Side-chain swaps in a nanobody against a bacterial ferredoxin

The starting design was a 126-residue nanobody modelled against a bacterial ferredoxin, a small iron-sulfur electron carrier. The structures and outcomes described here are unverified predictions from a structural model, and none was measured.

Target sequence: MTYVVTGGCFGCKYTDCVVVCPTDCFHEGDSMLYINPETCIDCGNCLPECPVEAIYPDTDVPEELLPFIDLNRELSQQLPLITEKRPPLANT

Starting nanobody: QVQLVESGGGLVQAGGSLRLSCAVSGRDFNELLMGWFRQAPGKEREFVAGIIERDGTEYVADSAKGRFTISRDNAKNSVYLQMDSLKPEDTALYYCAALVLERDPNRPRRRDRFYWGQGTQVTVSS

Co-folded model of the target and the binder:
């Protein structure tokens, strides 16, 4: 089981969630973050840290957003790891 | 208000090629993804290829790297998937997808939404 970043993160990229991840499962795109399900330990620490409520447990992803599960898996494997908080895109 | 119409599917022998097209219509919109997903019988829908993120970066799923190429004709709002070296495992219903951040007039924040075509069948025989 894992967590999934959805389109609410797009263009905002608040990285508060990155700091609380014990296994560093977050990967950075230009416009949003993605979670690697292979690295995620299902701890849930990131969920309350997202100010735009873009993060869901994979079991609670709304039906219309289910394709994000596979999108997170595919893109996280191709994108660089992010382990430190950065200024969000929303403040710029 | 986004509408997607796929074409180009069909039956092809292993090792063959197909080119899928997706015509996109609607008012001006920003999209996070323009691309393709596929669903084989008994499997979940999976990402195939897309033009994703603000800078137009192209991504292809690991299962299709080196064989499939995505492209976009921005003049006519069309996305193409060139599929080469097709394998029986590529047999699936292929969906054009657009992921859009839409403003809901009754809500202050934008919401993500997937728009889908009806799918075009690709069948690869051995």
């Amino acid at each position: 089981m894992t967590y999934v970043v959805t389109g609410g993160c797009f263009g905002c990229k608040y990285t508060d969630c990155v700091v609380v991840c014990p296994t560093d499962c977050f990967h950075e795109g230009d416009s949003m973050l993605y979670i690697n399900p292979e690295t995620c330990i299902d701890c849930g620490n990131c969920l309350p840290e997202c100010p735009v409520e873009a993060i869901y447990p994979d079991t609670d992803v709304p039906e219309e957003l289910l394709p994000f599960i596979d999108l997170n898996r595919e893109l996280s494997q191709q994108l660089p790891l992010i382990t430190e908080k950065r200024p969000p895109l929303a403040n710029t | 208000q986004v509408q997607l119409v796929e074409s180009g599917g069909g039956l092809v022998q292993a090792g063959g090629s197909l080119r899928l097209s997706c015509a996109v219509s609607g008012r001006d919109f920003n999209e996070l993804l323009m691309g393709w997903f596929r669903q084989a019988p008994g499997k979940e829908r999976e990402f195939v290829a897309g033009i994703i993120e603000r800078d137009g970066t192209e991504y292809v799923a690991d299962s299709a790297k080196g064989r499939f190429t995505i492209s976009r004709d921005n003049a006519k709002n069309s996305v193409y998937l060139q599929m080469d070296s097709l394998k029986p495992e590529d047999t699936a219903l292929y969906y054009c997808a657009a992921l859009v951040l839409e403003r809901d007039p009754n809500r202050p924040r934008r919401r993500d939404r997937f728009y889908w075509g009806q799918g075009t069948q690709v069948t690869v025989s051995s």

Numbering runs sequentially along each chain and follows no antibody convention. Swapped residues are always the binder's.

The nanobody lay along the target's helical stretch from Glu64 to Gln78. Its framework residues Phe37, Phe47 and Trp116, with Leu33 of CDR1, Leu99 and Phe114 of CDR3, and Ile52 and Tyr59 of CDR2, covered the target's Pro67, Phe68, Leu71 and Leu75. Nearby, binder Leu32 and Leu101 rested on target Phe10, and binder Glu53 hydrogen-bonded to target Ser31 and Tyr34.

Trial 1 changed Leu32 to Trp, Glu53 to Tyr, Leu99 to Phe and Phe114 to Ala. It underperformed the starting design in silico. The variant had no reliable placement on the target, so only the old contacts could be read. Phe114 had covered target Pro67 and Phe68, which alanine is probably too small to do, while the other swaps brought bulky rings to occupied sites. No single swap could be blamed.

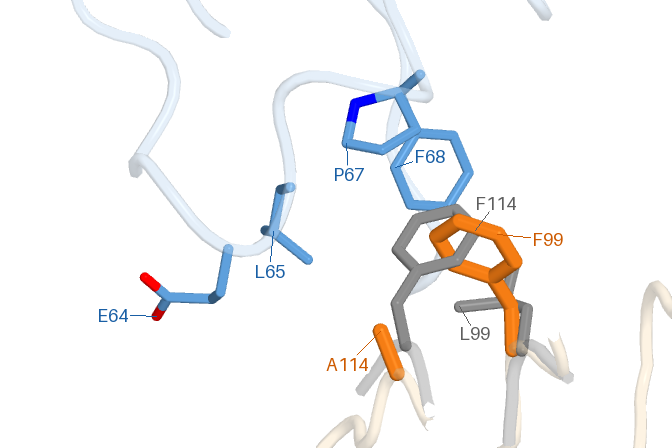
Phe114 to Ala and Leu99 to Phe, laid onto the earlier pose near target Pro67 and Phe68, with old side chains gray, new ones orange and target residues blue. Dashes in these pictures mark polar contacts in a single prediction; the description keeps to bonds found in a majority of the models.

Trial 2 combined Leu32 to Ile, Arg54 to Leu, Arg109 to Leu and Phe114 to His. This set also underperformed in silico, and its pose was uncertain. The two arginines, in CDR2 and CDR3, had only grazed the target, but removing them cost positive charge against an acidic protein. Histidine also offered a more polar ring to target Pro67 and Phe68.

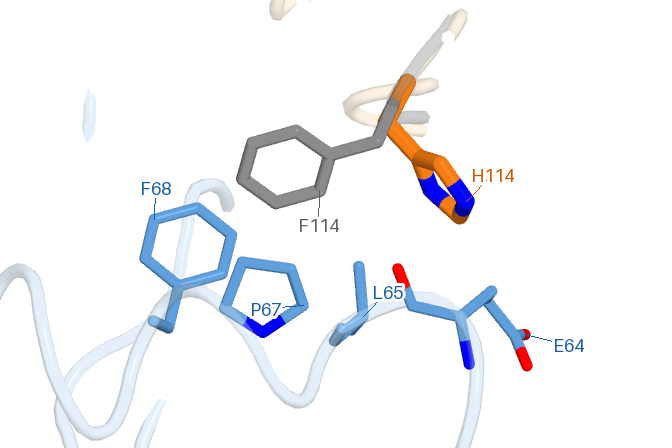
Phe114 to His, overlaid on the earlier pose beside target Pro67 and Phe68.

Trial 3 took Glu53 to Phe, Tyr59 to Phe, Asp112 to Ser and Phe114 to Asn. In silico it underperformed the running best by a wide margin. No dependable pose emerged. Phenylalanine could not make Glu53's side-chain hydrogen bonds, and asparagine put a small amide where a ring had met nonpolar surface. Either might have mattered.

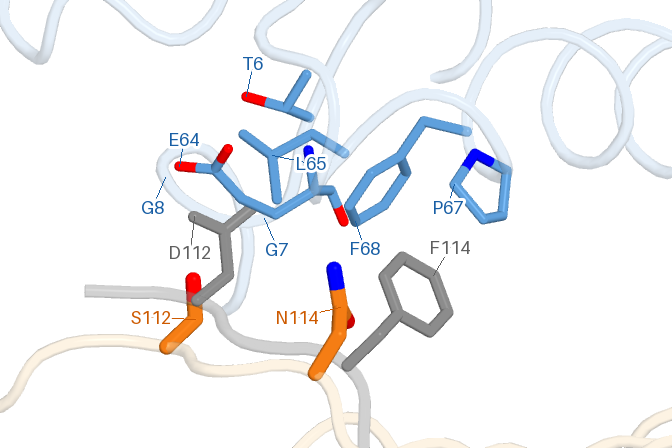
Asp112 to Ser and Phe114 to Asn, set on the earlier pose near target Gly7, Leu65, Pro67 and Phe68.

In trial 4 the swaps were Ile52 to Gly, Tyr59 to Trp, Asp112 to Thr and Phe114 to Ile. The variant greatly underperformed in silico and could not be placed with confidence. Ile52 and Tyr59 had shared target Leu75, and one lost its side chain as the other grew. Isoleucine kept position 114 nonpolar but gave up the flat face that had lain against the target helix.

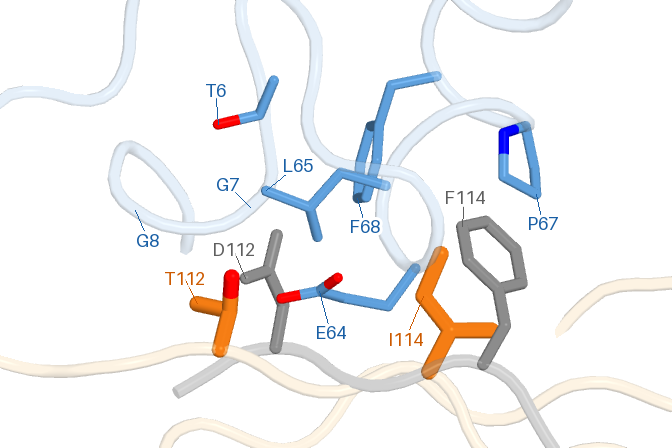
Asp112 to Thr and Phe114 to Ile, with target Gly7, Leu65, Pro67 and Phe68.

Trial 5 paired Glu53 to Asp with Tyr59 to Asp, and underperformed the running best in silico. Its binding mode was unresolved. The shorter acid at 53 may have fallen short of target Ser31 and Tyr34. At 59, a charge replaced a ring that had lain across target Leu75, Gln78 and Leu79, a mostly greasy patch.

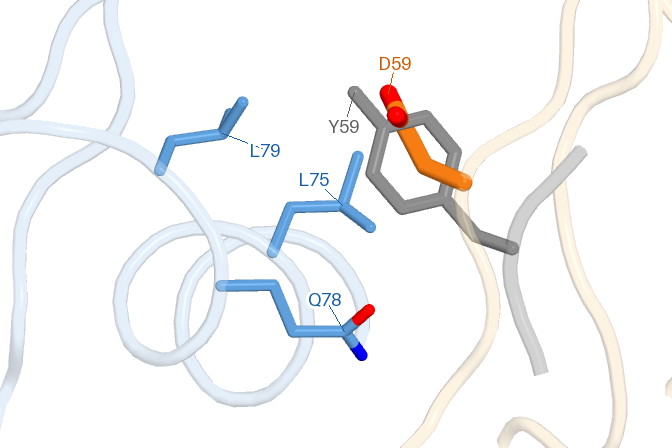
Tyr59 to Asp, superposed on the earlier pose by target Leu75, Gln78 and Leu79.

Trial 6 tried Glu53 to Arg and Tyr59 to Phe. The pair underperformed heavily in silico, again without a trustworthy pose. Position 59 lost only a hydroxyl, whereas position 53 reversed its charge and lengthened beside target Gly29 and Ser31. That was the more drastic change, though the two were not separated.

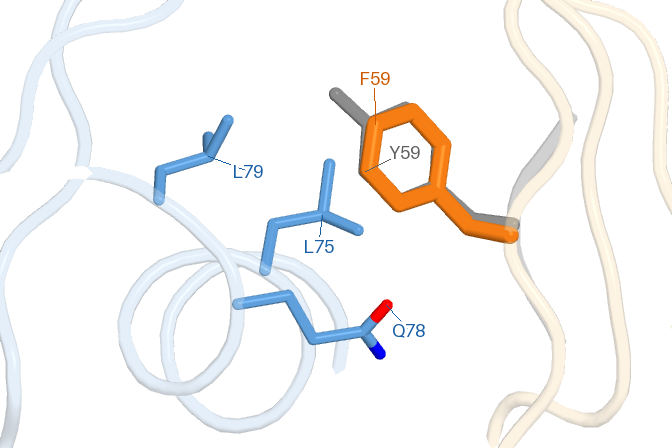
Tyr59 to Phe, laid onto the earlier pose by target Leu75, Gln78 and Leu79.

Trial 7 brought together Leu32 to Ser, Leu99 to Val, Leu101 to Phe and Phe114 to His. It underperformed by a large margin in silico. With no clear pose, the explanation had to come from the old contacts. Both leucines on target Phe10 were altered, as were both residues on target Phe68, so two aromatic anchors may have been disturbed at once.

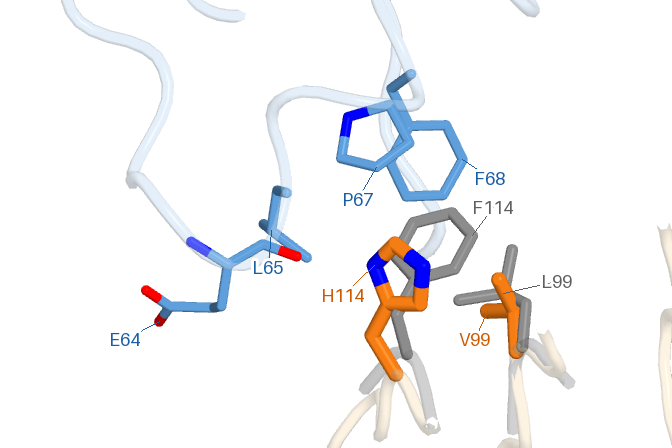
Phe114 to His and Leu99 to Val, overlaid on the earlier pose near target Pro67 and Phe68.

Trial 8 made the swaps Arg54 to Tyr and Phe114 to Met. In silico the variant markedly underperformed, and its position on the target was unsettled. Arg54 had only brushed target Phe10, Gly11, Ser31 and Leu89. Methionine is nonpolar but flexible, and may have been a poor substitute for a rigid ring. Every variant that replaced Phe114 had now lost ground, although always alongside other swaps.

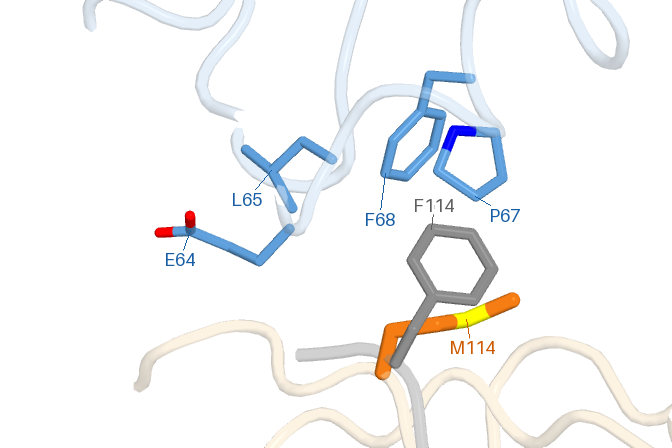
Phe114 to Met, set on the earlier pose beside target Pro67 and Phe68.

Trial 9 changed Glu53 to Gln and Asp55 to Ser, both in CDR2. It underperformed severely in silico and gave no credible pose. Asp55 had sat close to target Asp30, so removing it should have eased repulsion, and glutamine can still form hydrogen bonds. The contacts did not explain so large a loss.

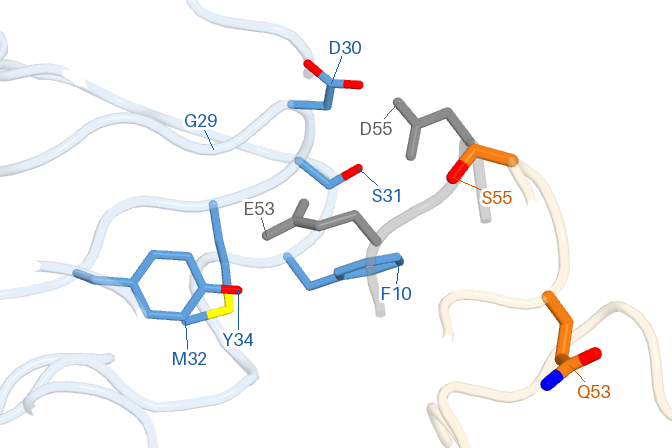
Glu53 to Gln and Asp55 to Ser, superposed on the earlier pose near target Asp30, Ser31 and Tyr34.

Trial 10 introduced Ile52 to Val, Tyr59 to Arg, Leu101 to Phe and Asp112 to Trp. The result greatly underperformed the running best in silico, with no firm placement. Asp112 had hydrogen-bonded to the backbone of target Gly7 and touched target Leu65. Tryptophan may have crowded that close approach, while arginine brought a charge to the leucines beneath position 59.

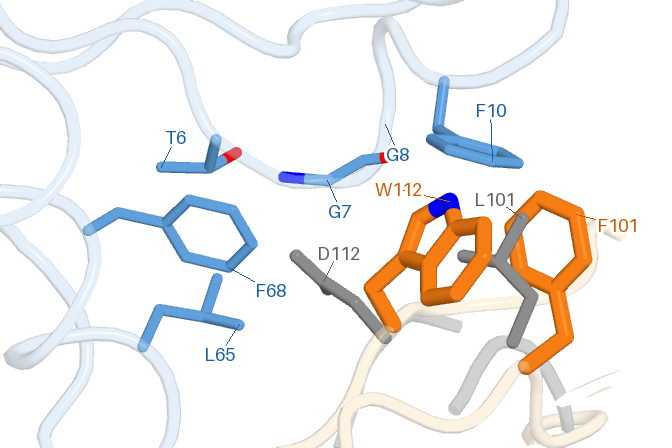
Asp112 to Trp and Leu101 to Phe, with target Gly7, Phe10, Leu65 and Phe68.

Trial 11 coupled Arg54 to Tyr with Tyr59 to Lys. This variant underperformed by far in silico. Its pose was unreliable, but lysine plausibly covered target Leu75 and Leu79 less well than a ring had. Arg54 to Tyr had also been present in trial 8 and remained an equally possible cause.

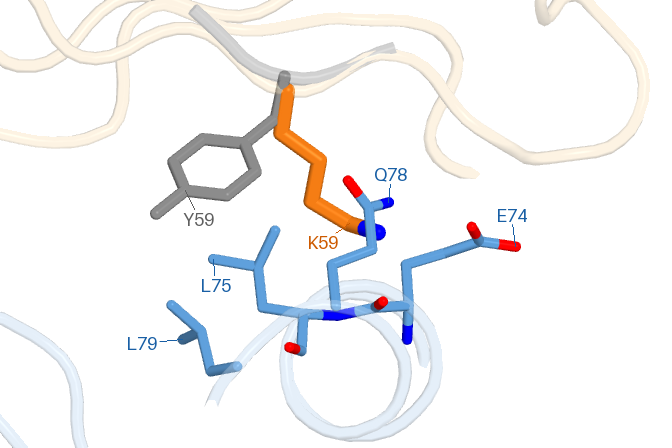
Tyr59 to Lys, laid onto the earlier pose near target Glu74, Leu75, Gln78 and Leu79.

Trial 12 swapped Arg54 to Thr and Asp55 to Asn. It underperformed in silico and could not be positioned reliably. As in trial 9, removing the acid next to target Asp30 brought no net gain. Arg54 may have contributed more than its light contacts suggested, perhaps through its charge.

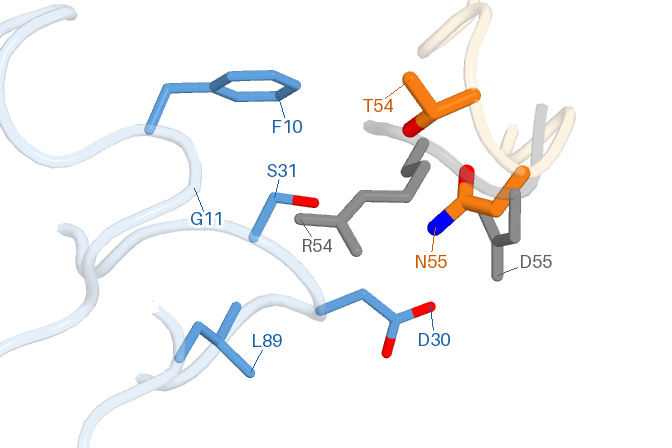
Arg54 to Thr and Asp55 to Asn, overlaid on the earlier pose near target Phe10, Asp30 and Ser31.

Trial 13 combined Asn30 to Ser, Glu31 to Ile, Leu101 to Val and Asp112 to Ser. In silico it underperformed substantially, leaving no convincing pose. The two CDR1 residues had made no lasting contact with the target, though they might have shaped their loop. The CDR3 swaps shortened side chains facing target Phe10 and Gly7. The contacts did not single out a cause.

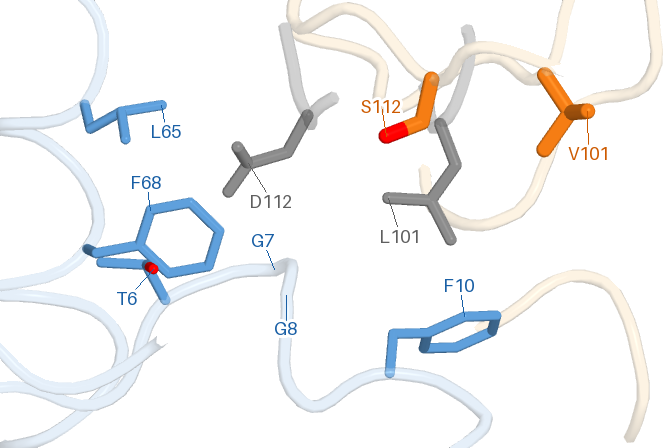
Asp112 to Ser and Leu101 to Val, set on the earlier pose near target Gly7, Phe10 and Leu65.

Trial 14 took Leu32 to Glu and Leu99 to Lys, and underperformed sharply in silico. No well-defined pose was found. The leucines had rested on target Phe10 and Phe68 respectively, and burying charges against those rings would probably carry a cost in lost hydration.

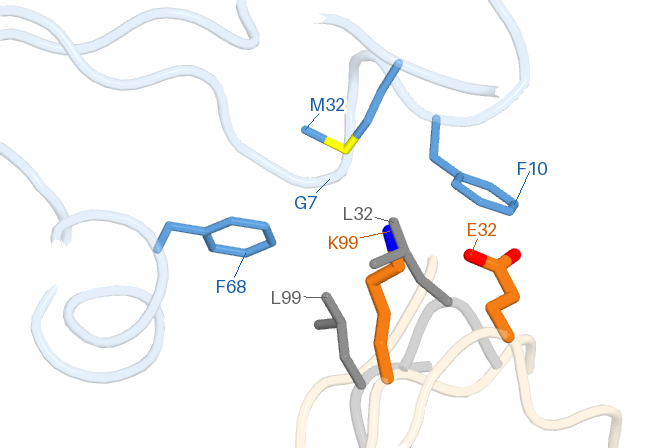
Leu99 to Lys and Leu32 to Glu, superposed on the earlier pose near target Phe10 and Phe68.

Trial 15 paired Arg109 to Met with Asp112 to Ser. It performed about level with the running best in silico and was not carried forward. Arg109 had skimmed target Val52 and Glu53, and methionine now leaned on that glutamate. Ser112 still touched target Gly7 but lost the hydrogen bond and the contact with target Leu65. Serine therefore seemed tolerable here, unless the two swaps offset each other.

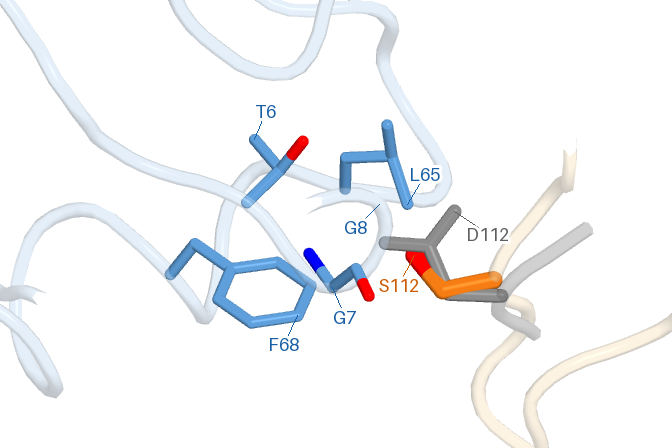
Asp112 to Ser, with target Gly7, Leu65 and Phe68.

Trial 16 changed Ile52 to Asp, Leu101 to Val, Asn106 to Arg and Asp112 to Ser. It outperformed the starting design by a wide margin in silico and became the running best, with all four swaps kept. Where Ile52 had touched target Leu75, Asp52 lay against target Phe10 and hydrogen-bonded to target Ser31. Ser112 bonded to the backbone of target Gly7, Val101 only grazed that glycine, and Arg106, like the asparagine before it, had no persistent partner.

Elsewhere, binder Arg54 gained a contact with target Gly11, binder Thr57 a hydrogen bond to target Asp30, and binder Arg109 a contact with target Glu53, suggesting that the loops had reseated. Trial 13 had shared the swaps at 101 and 112, so the difference lay in adding Asp52 and Arg106, in leaving CDR1 alone, or both.

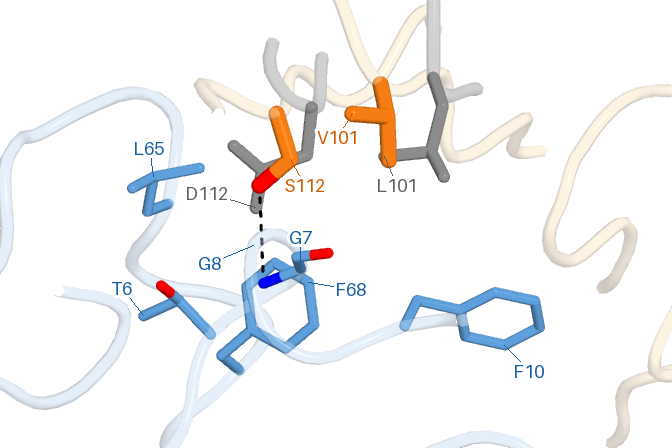
Asp112 to Ser and Leu101 to Val, with target Gly7, Phe10, Leu65 and Phe68.

Trial 17 made the swaps Leu33 to Met and Arg113 to Lys. The pair outperformed the running best in silico, and both were carried forward. Leu33 had rested on target Leu71, whereas the longer, flexible methionine reached target Phe10. Position 113 stayed peripheral, going from brushing target Glu64 and Leu65 to brushing only the leucine. Binder Phe47 picked up target Leu75 and binder Arg110 picked up target Gly8, although Arg54 lost its new contact and Asp52 came near the like charge of target Asp30. Better nonpolar coverage was a plausible reason, but neither swap was tested alone.

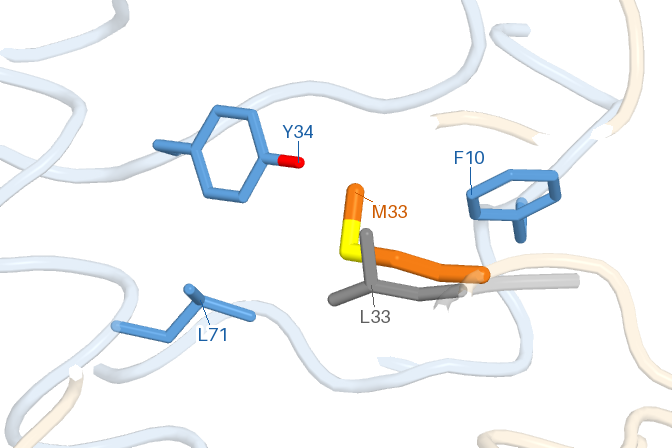
Leu33 to Met, with target Phe10, Tyr34 and Leu71.

Trial 18 changed Pro105 to Leu and Arg109 to Lys, both in CDR3. In silico this variant outperformed the running best and replaced it. Leucine kept the proline's contact with target Ala90 and its backbone hydrogen bond to target Tyr14, and also reached target Cys12. Lysine preserved a backbone pairing with target Val52 and the contact with target Glu53, but lost the salt bridge that arginine had by then formed with that glutamate. The added packing may have outweighed this loss, though the swaps were not separated.

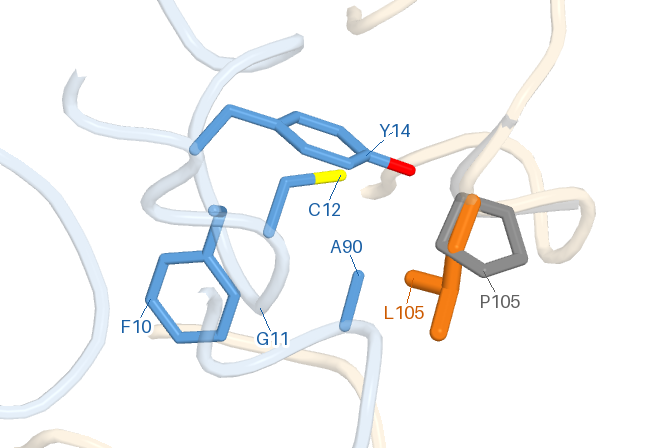
Pro105 to Leu, with target Cys12, Tyr14 and Ala90.

The design from trial 18 was the best overall. It far outperformed the start in silico and had a confidently predicted interface. It carried Met33, Asp52, Val101, Leu105, Arg106, Lys109, Ser112 and Lys113.

Final nanobody: QVQLVESGGGLVQAGGSLRLSCAVSGRDFNELMMGWFRQAPGKEREFVAGIDERDGTEYVADSAKGRFTISRDNAKNSVYLQMDSLKPEDTALYYCAALVVERDLRRPKRRSKFYWGQGTQVTVSS

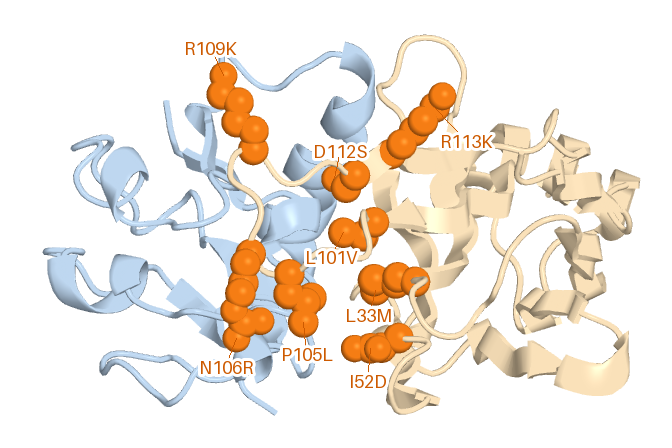
The whole final complex, with the target pale blue, the binder pale orange and the side chains that differ from the start as orange spheres.

For this target, the predictions favored nonpolar cover along the helical stretch. That meant binder Phe37, Phe114 and Trp116 on target Pro67, Leu99 and Phe114 on target Phe68, Phe47 on target Leu71 and Leu75, and Tyr59 on target Leu75 and Leu79. Target Phe10 formed a second center, surrounded in the final model by binder Met33, Asp52, Arg54 and Val101.

Around these, the predictions favored hydrogen-bonding side chains in CDR2, with Asp52 and Arg54 meeting target Ser31 and Thr57 meeting target Asp30. In CDR3 they favored a small polar residue at 112 against target Gly7 and a leucine at 105 on target Cys12 and Ala90. Binder Arg110 bonded to the backbone of target Gly8 and Phe10, and Arg106 ultimately reached target Asn91.

The predictions disfavored variants that put charges at binder positions 32, 59 or 99, or that replaced Glu53, Arg54, Tyr59 or Phe114. Removing Asp55 brought no predicted gain despite its acidic neighbor on the target. All of these swaps came in groups, so the evidence was stronger for combinations than for any single residue.